# Nanobody substitutions against a Streptomyces 4'-phosphopantetheinyl transferase domain-containing protein

Target sequence: MSVARISRLLDSSSGRLLADHFTNREREELDRVSNGRLETLSGRIAAKEAVIKVLAPEGEIIRWAEVEILGPAGRAPRAHLSGRAAQLASERHLHAIEISISHEGPWAVAIAAGATGAPGTDRDRHNGGEA

Starting nanobody, numbered sequentially along the chain: QVQLVESGGGLVQSGDSLRLSCTASGRIFYLDAMGWYRQAPGKRRELVADILPGGPAFYADSVKGRFTISRDNTKDTVYLQMNSLKPEDTAVYYCNADDLRVLKEYWGKGTQVTVSS

All structures and effects on binding described here were computed, and none was measured in an experiment.

## 1. Binder position 103

The first design put glutamate in place of Leu103, a CDR3 residue that lay against target Glu104 and Trp107 and hydrogen-bonded to that tryptophan through its backbone. It ranked worse than the starting nanobody, which remained the running best. No reliable pose emerged, but a negative charge probably suited neither the aromatic ring nor the neighboring acid.

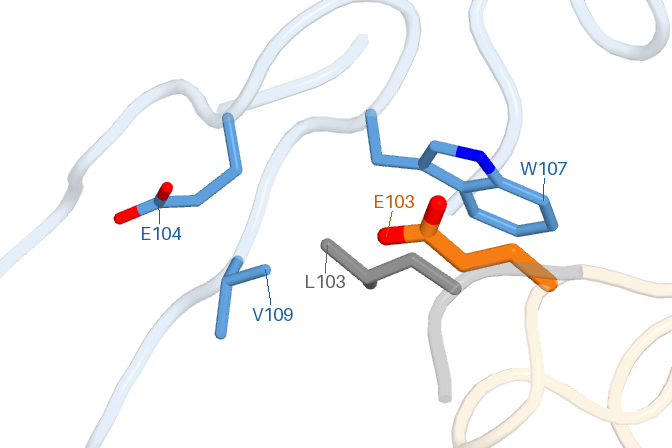
Glutamate in place of Leu103 near target Glu104, Trp107 and Val109, with the old side chain gray, the new one orange and the target's residues blue. Here and below, any dashes link polar atoms that lie close in one sampled model; a bond that most other predictions lack is treated as absent in the text.

## 2. Binder positions 58 and 98

This design combined leucine in place of Phe58 with valine in place of Asp98. In CDR2, Phe58 had nestled among target Leu9, Leu17, His21 and Trp64. In CDR3, Asp98 had salt-bridged target Arg5, hydrogen-bonded to the Ser2 backbone and touched Trp107.

The calculation disfavored the pair and left the binding mode uncertain. The smaller side chain at 58, the lost charge at 98, or both could have been responsible.

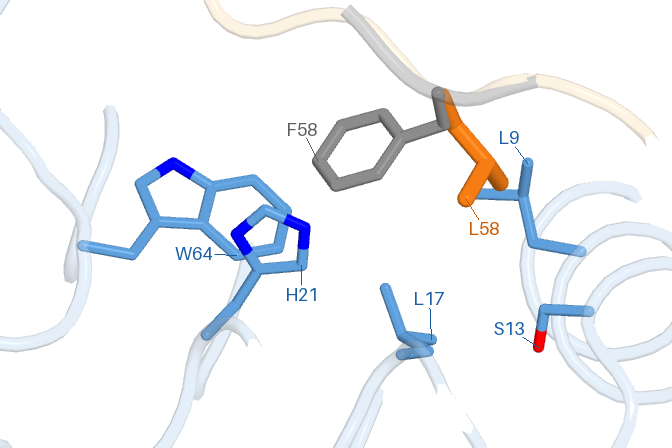
Leucine in place of Phe58, laid onto the earlier pose, near target Leu9, Leu17, His21 and Trp64.

## 3. Binder positions 56 and 100

Methionine went in place of both Pro56 in CDR2, which rested on target Trp64, and Leu100 in CDR3, which rested on target Trp107. The design was predicted to boost binding greatly and became the running best.

Each methionine kept its tryptophan contact, while Met56 also reached target Arg63 and Met100 reached target Met1. Binder Asp61 gained a salt bridge to target Arg16. Long, flexible side chains may have covered more surface, though neither substitution could be credited separately.

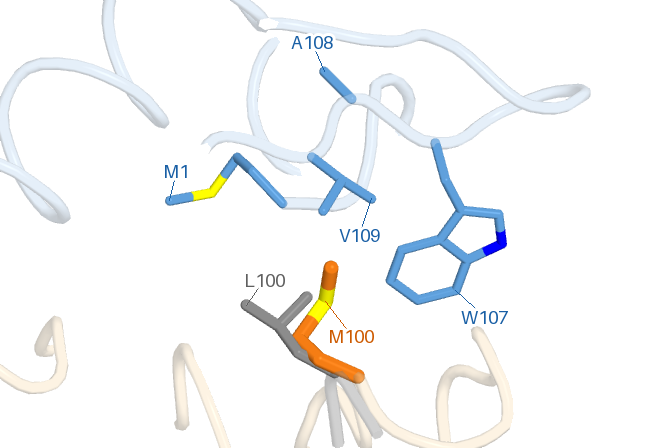
Methionine in place of Leu100, near target Met1, Trp107, Ala108 and Val109.

## 4. Binder position 52

Aspartate was tried in place of Leu52, a CDR2 residue in contact with target Met1, Glu49 and Trp64. This ranked far worse than the running best. The complex could not be modelled reliably, but a carboxylate would plausibly have been costly to bury between nonpolar side chains and beside another acid.

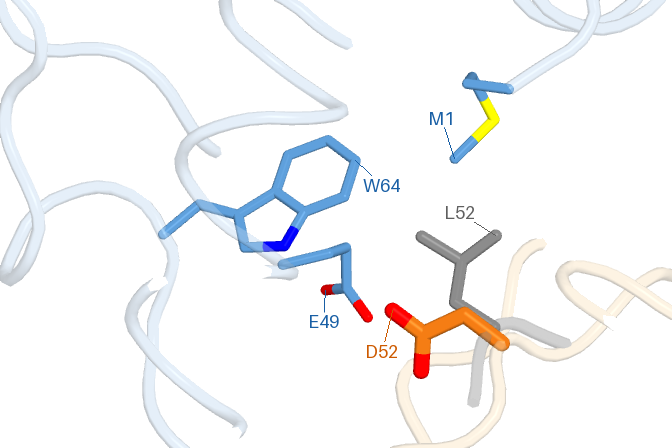
Aspartate in place of Leu52, laid onto the earlier pose, near target Met1, Glu49 and Trp64.

## 5. Binder position 50

Serine went in place of Asp50, the CDR2 residue that salt-bridged target Arg5 and leaned against Leu9. The substitution was expected to hurt considerably. Ser50 only grazed those residues, which suggested that a short, neutral side chain could not replace the charge pairing with the arginine.

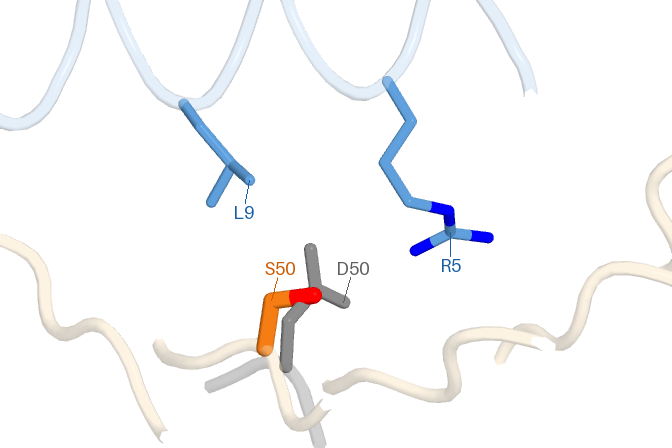
Serine in place of Asp50, near target Arg5 and Leu9.

## 6. Binder position 105

This design had phenylalanine in place of Glu105, a CDR3 residue that formed salt bridges with target Arg5 and Arg8 and touched target Trp107. Predicted binding diminished sharply. Phe105 kept only the tryptophan contact, and losing the acidic partner of the arginines was the likely cost.

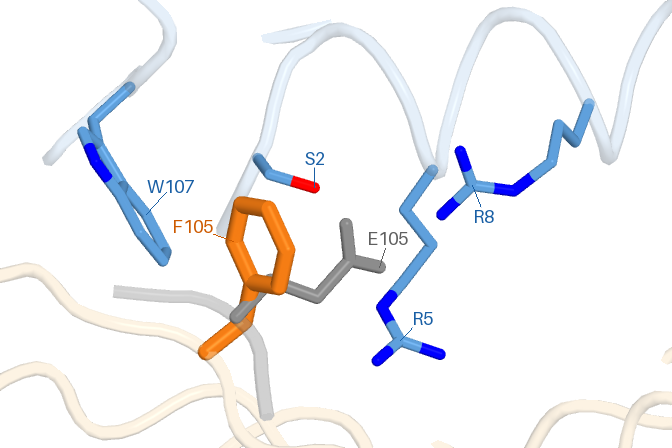
Phenylalanine in place of Glu105, near target Ser2, Arg5, Arg8 and Trp107.

## 7. Binder position 105

Tryptophan came next in place of Glu105, the partner of target Arg5 and Arg8. It ranked worse than the running best, though by less than phenylalanine had. Trp105 spread across target Ser2, Pro106 and Trp107, and that wider contact may have partly offset the missing salt bridges.

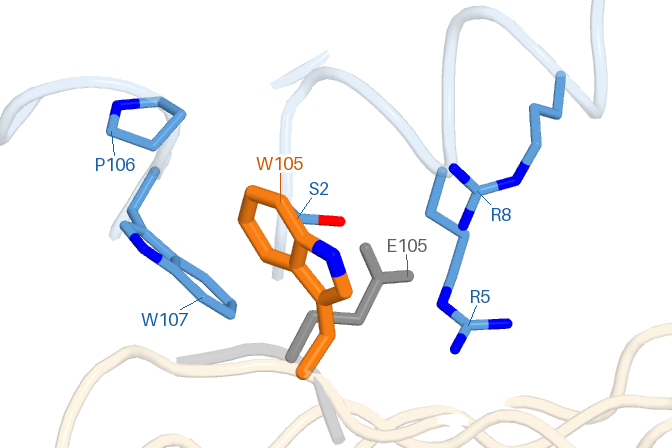
Tryptophan in place of Glu105, near target Ser2, Arg5, Arg8, Pro106 and Trp107.

## 8. Binder position 50

Here tyrosine stood in place of Asp50, which had paired with target Arg5 beside Leu9. The calculation strongly disfavored it and yielded no dependable pose. Crowding was possible, but the loss of negative charge was the simpler explanation, since small serine had also fared badly.

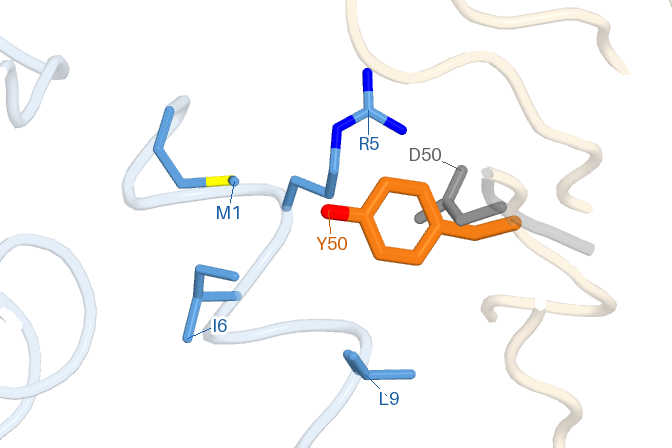
Tyrosine in place of Asp50, near target Met1, Arg5, Ile6 and Leu9.

## 9. Binder positions 58 and 105

Tyrosine in place of Phe58, which sat among target Leu9, Leu17, His21 and Trp64, was paired with glycine in place of the arginine-binding Glu105. The design ranked far worse, and its placement on the target was uncertain. Given the earlier results at 105, removing the glutamate might have been enough, so the effect of the added hydroxyl at 58 stayed unknown.

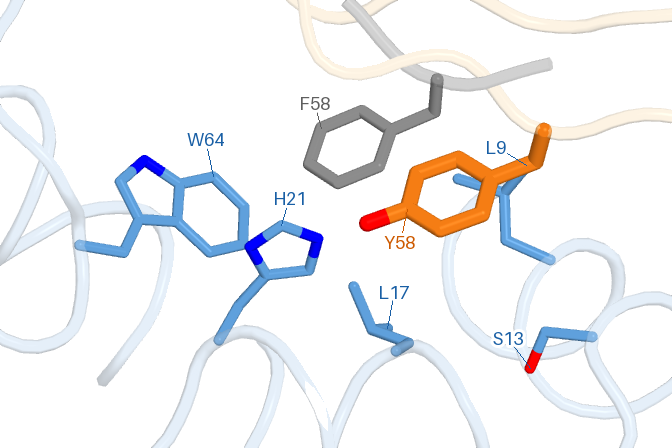
Tyrosine in place of Phe58, near target Leu9, Leu17, His21 and Trp64.

## 10. Binder positions 98 and 103

This design carried serine in place of Asp98, a partner of target Ser2, Arg5 and Trp107, and aspartate in place of Leu103, which lay against target Glu104 and Trp107. Together they were predicted to diminish binding severely, and no trustworthy pose was found. An acid had been taken from beside an arginine and another placed beside a glutamate, and either change could have hurt.

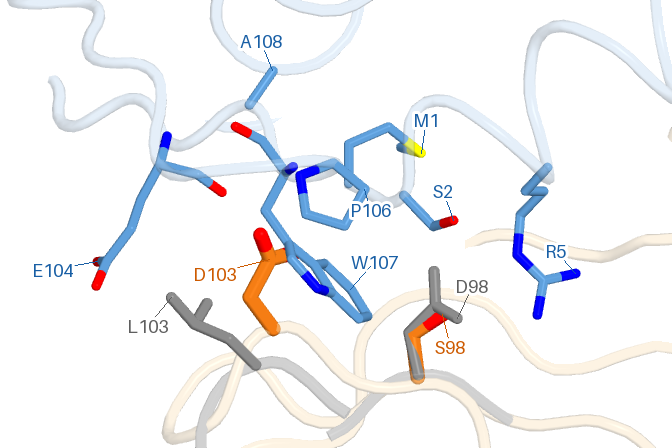
Serine in place of Asp98 and aspartate in place of Leu103, laid onto the earlier pose, near target Ser2, Arg5, Glu104 and Trp107.

## 11. Binder positions 52 and 98

Aspartate in place of Leu52, the neighbor of target Met1, Glu49 and Trp64, was combined with valine in place of Asp98, which salt-bridged target Arg5. The combination was heavily disfavored, with no well-defined complex. Asp52 alone had already ranked far worse, so this revealed little about the valine.

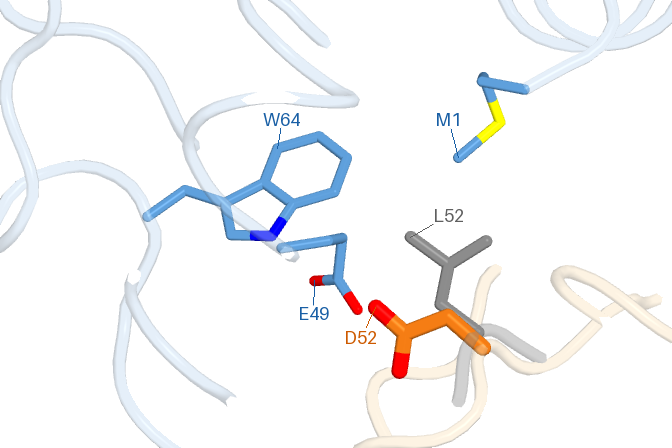
Aspartate in place of Leu52, laid onto the earlier pose, near target Met1, Glu49 and Trp64.

## 12. Binder position 54

Alanine went in place of Gly54, whose backbone in CDR2 hydrogen-bonded to target Glu49. The ranking was essentially unchanged, and glycine was kept.

Ala54 brushed target Glu49, Ile52 and Ile61. Binder Met100 lost target Met1, and binder Asp61 lost its salt bridge to target Arg16, but binder Lys64 also no longer sat near that like-charged arginine. These shifts may have been minor or may have cancelled out.

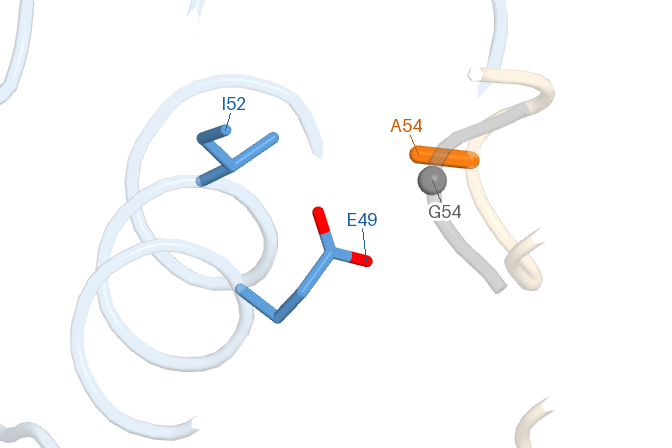
Alanine in place of Gly54, near target Glu49 and Ile52.

## 13. Binder position 30

Asparagine was tried in place of Tyr30 in CDR1. The tyrosine had hydrogen-bonded to target Lys53 in the starting complex but had no consistent target contact in the running best. This design ranked better and became the new running best. Asn30 made no lasting contact either, so the interface did not explain the gain.

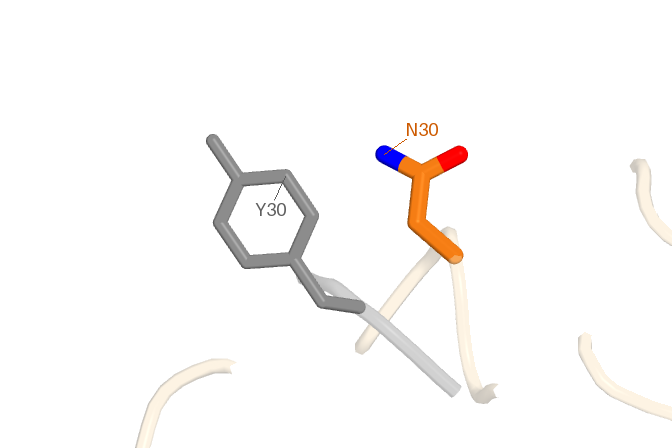
Asparagine in place of Tyr30, with no target residue close enough to be drawn.

## 14. Binder position 103

Glutamate in place of Leu103 returned, now alongside Asn30, Met56 and Met100. The leucine had still contacted target Glu104 and Trp107. The substitution was expected to hurt badly. Glu103 touched the tryptophan but lost the backbone hydrogen bond and the contact with target Glu104, consistent with repulsion between the acids displacing this part of the loop.

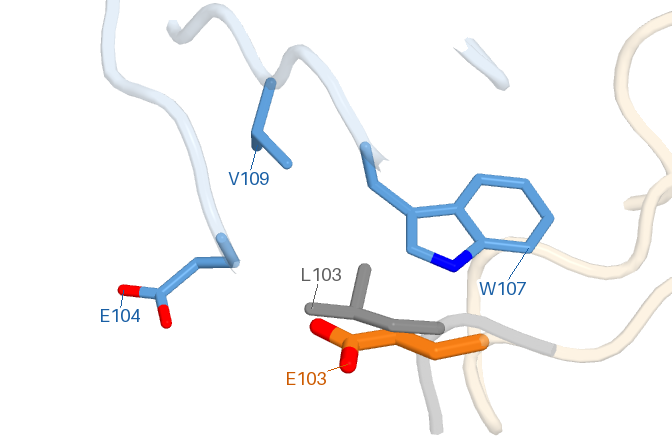
Glutamate in place of Leu103, near target Glu104, Trp107 and Val109.

## 15. Binder position 98

This design had glutamate in place of Asp98, which contacted target Arg5, Trp107 and the Ser2 backbone. Predicted binding held about level, and aspartate stayed.

Glu98 preserved those interactions, including the salt bridge, and added hydrogen bonding to target Ser2, while binder Asp61 gained a hydrogen bond to target Ser14. The site seemed to accept either acid, with no evident benefit from the extra bonds.

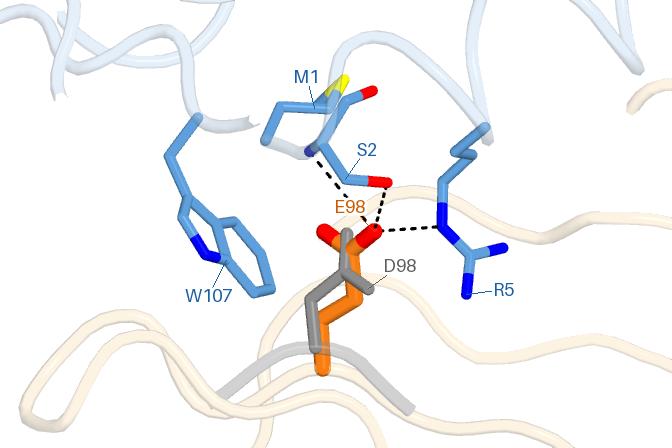
Glutamate in place of Asp98, near target Met1, Ser2, Arg5 and Trp107.

## 16. Binder position 104

Arginine went in place of Lys104, a CDR3 residue that only skimmed target Trp107. The calculation showed no real preference, so lysine remained. Arg104 made the same marginal contact, as might be expected of an exchange between similar side chains at the interface's edge.

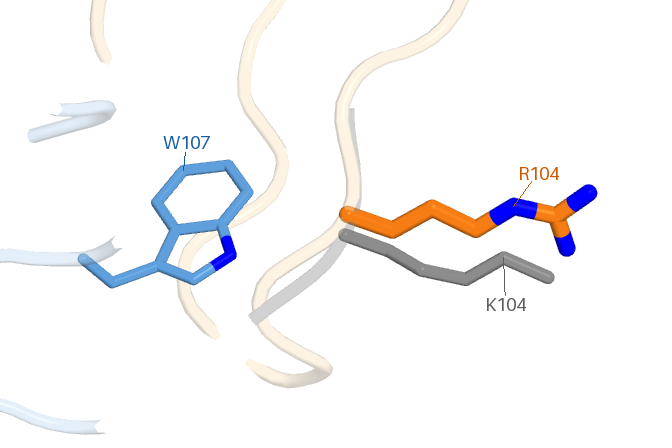
Arginine in place of Lys104, near target Trp107.

## 17. Binder position 52

Phenylalanine was tried in place of Leu52, which touched target Met1, Glu49 and Trp64. It was predicted to boost binding, and the design became the running best.

Phe52 kept those neighbors and also reached target Arg5, Ile6, Leu9 and Ile45. Binder Pro53 gained contact with target Glu49 and binder Met56 with target Ile61, while binder Asp50 lost touch with target Leu9. The ring probably filled a largely hydrophobic pocket that leucine had only partly occupied, which also fitted the poor result with aspartate.

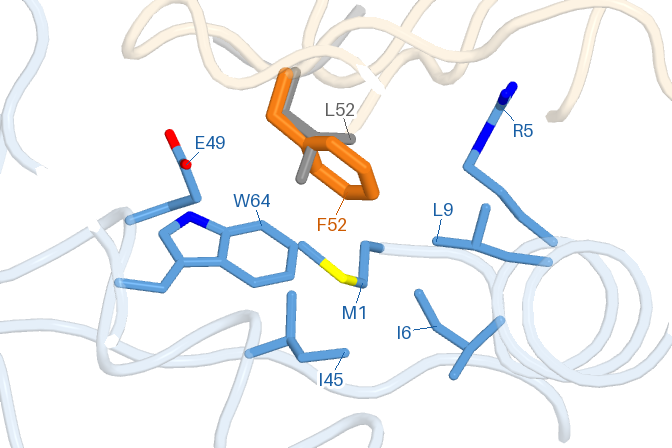
Phenylalanine in place of Leu52, near target Met1, Arg5, Ile6, Leu9, Ile45, Glu49 and Trp64.

## 18. Binder position 96

This design put tryptophan in place of Asn96, a CDR3 residue hydrogen-bonded to target Arg5. It ranked far worse than the running best. Trp96 lay against the arginine without that bond, and binder Glu105 lost its salt bridge to the same residue. The bulky ring likely disrupted the polar network around target Arg5.

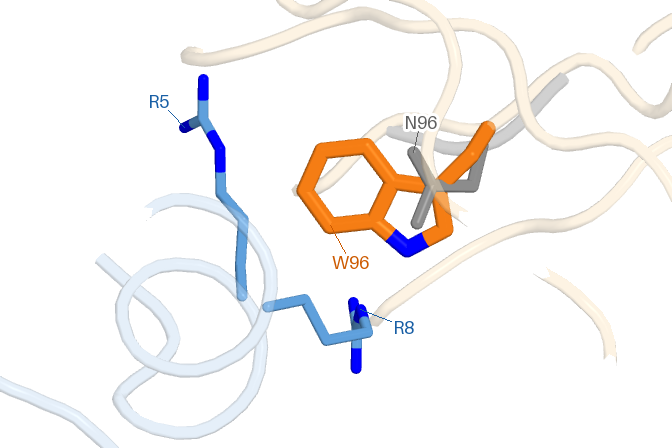
Tryptophan in place of Asn96, near target Arg5 and Arg8.

## What the predictions favored

Design 17 was the best overall, carrying Asn30, Phe52, Met56 and Met100. It ranked far better than the starting nanobody, and its interface was modelled with confidence.

Final sequence: QVQLVESGGGLVQSGDSLRLSCTASGRIFNLDAMGWYRQAPGKRRELVADIFPGGMAFYADSVKGRFTISRDNTKDTVYLQMNSLKPEDTAVYYCNADDMRVLKEYWGKGTQVTVSS

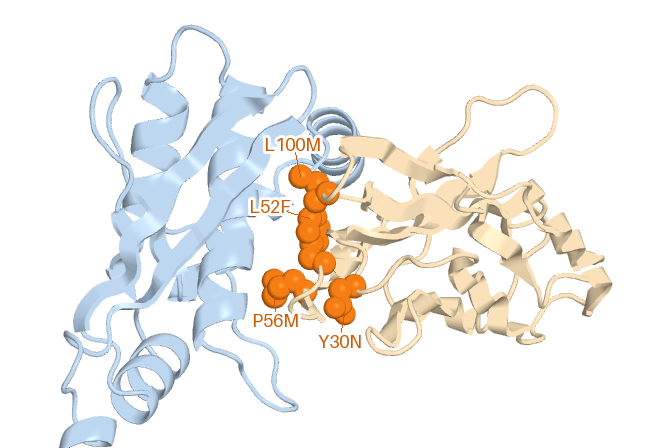
The whole final complex, with the target pale blue, the binder pale orange and the side chains that differ from the start as orange spheres.

The predictions favored surrounding target Arg5 with acidic and small polar groups: binder Asp50, Asn96, either acid at 98, and Glu105, which also paired with target Arg8. Around that network they favored hydrophobic coverage. Binder Phe52 filled the pocket between target Leu9, Ile45 and Trp64, with Met56 and Phe58 also against Trp64, while Met100 and Leu103 covered target Trp107. The methionines were tested only together, and Phe58 was never changed alone. Positions 54 and 104 tolerated conservative changes, and Asn30 was favored for reasons that remained unclear.

The calculation argued against removing the negative charge at binder positions 50 or 105, placing a bulky ring at 96, and introducing an acid at 52 or 103, where the target offered nonpolar surface next to a glutamate of its own.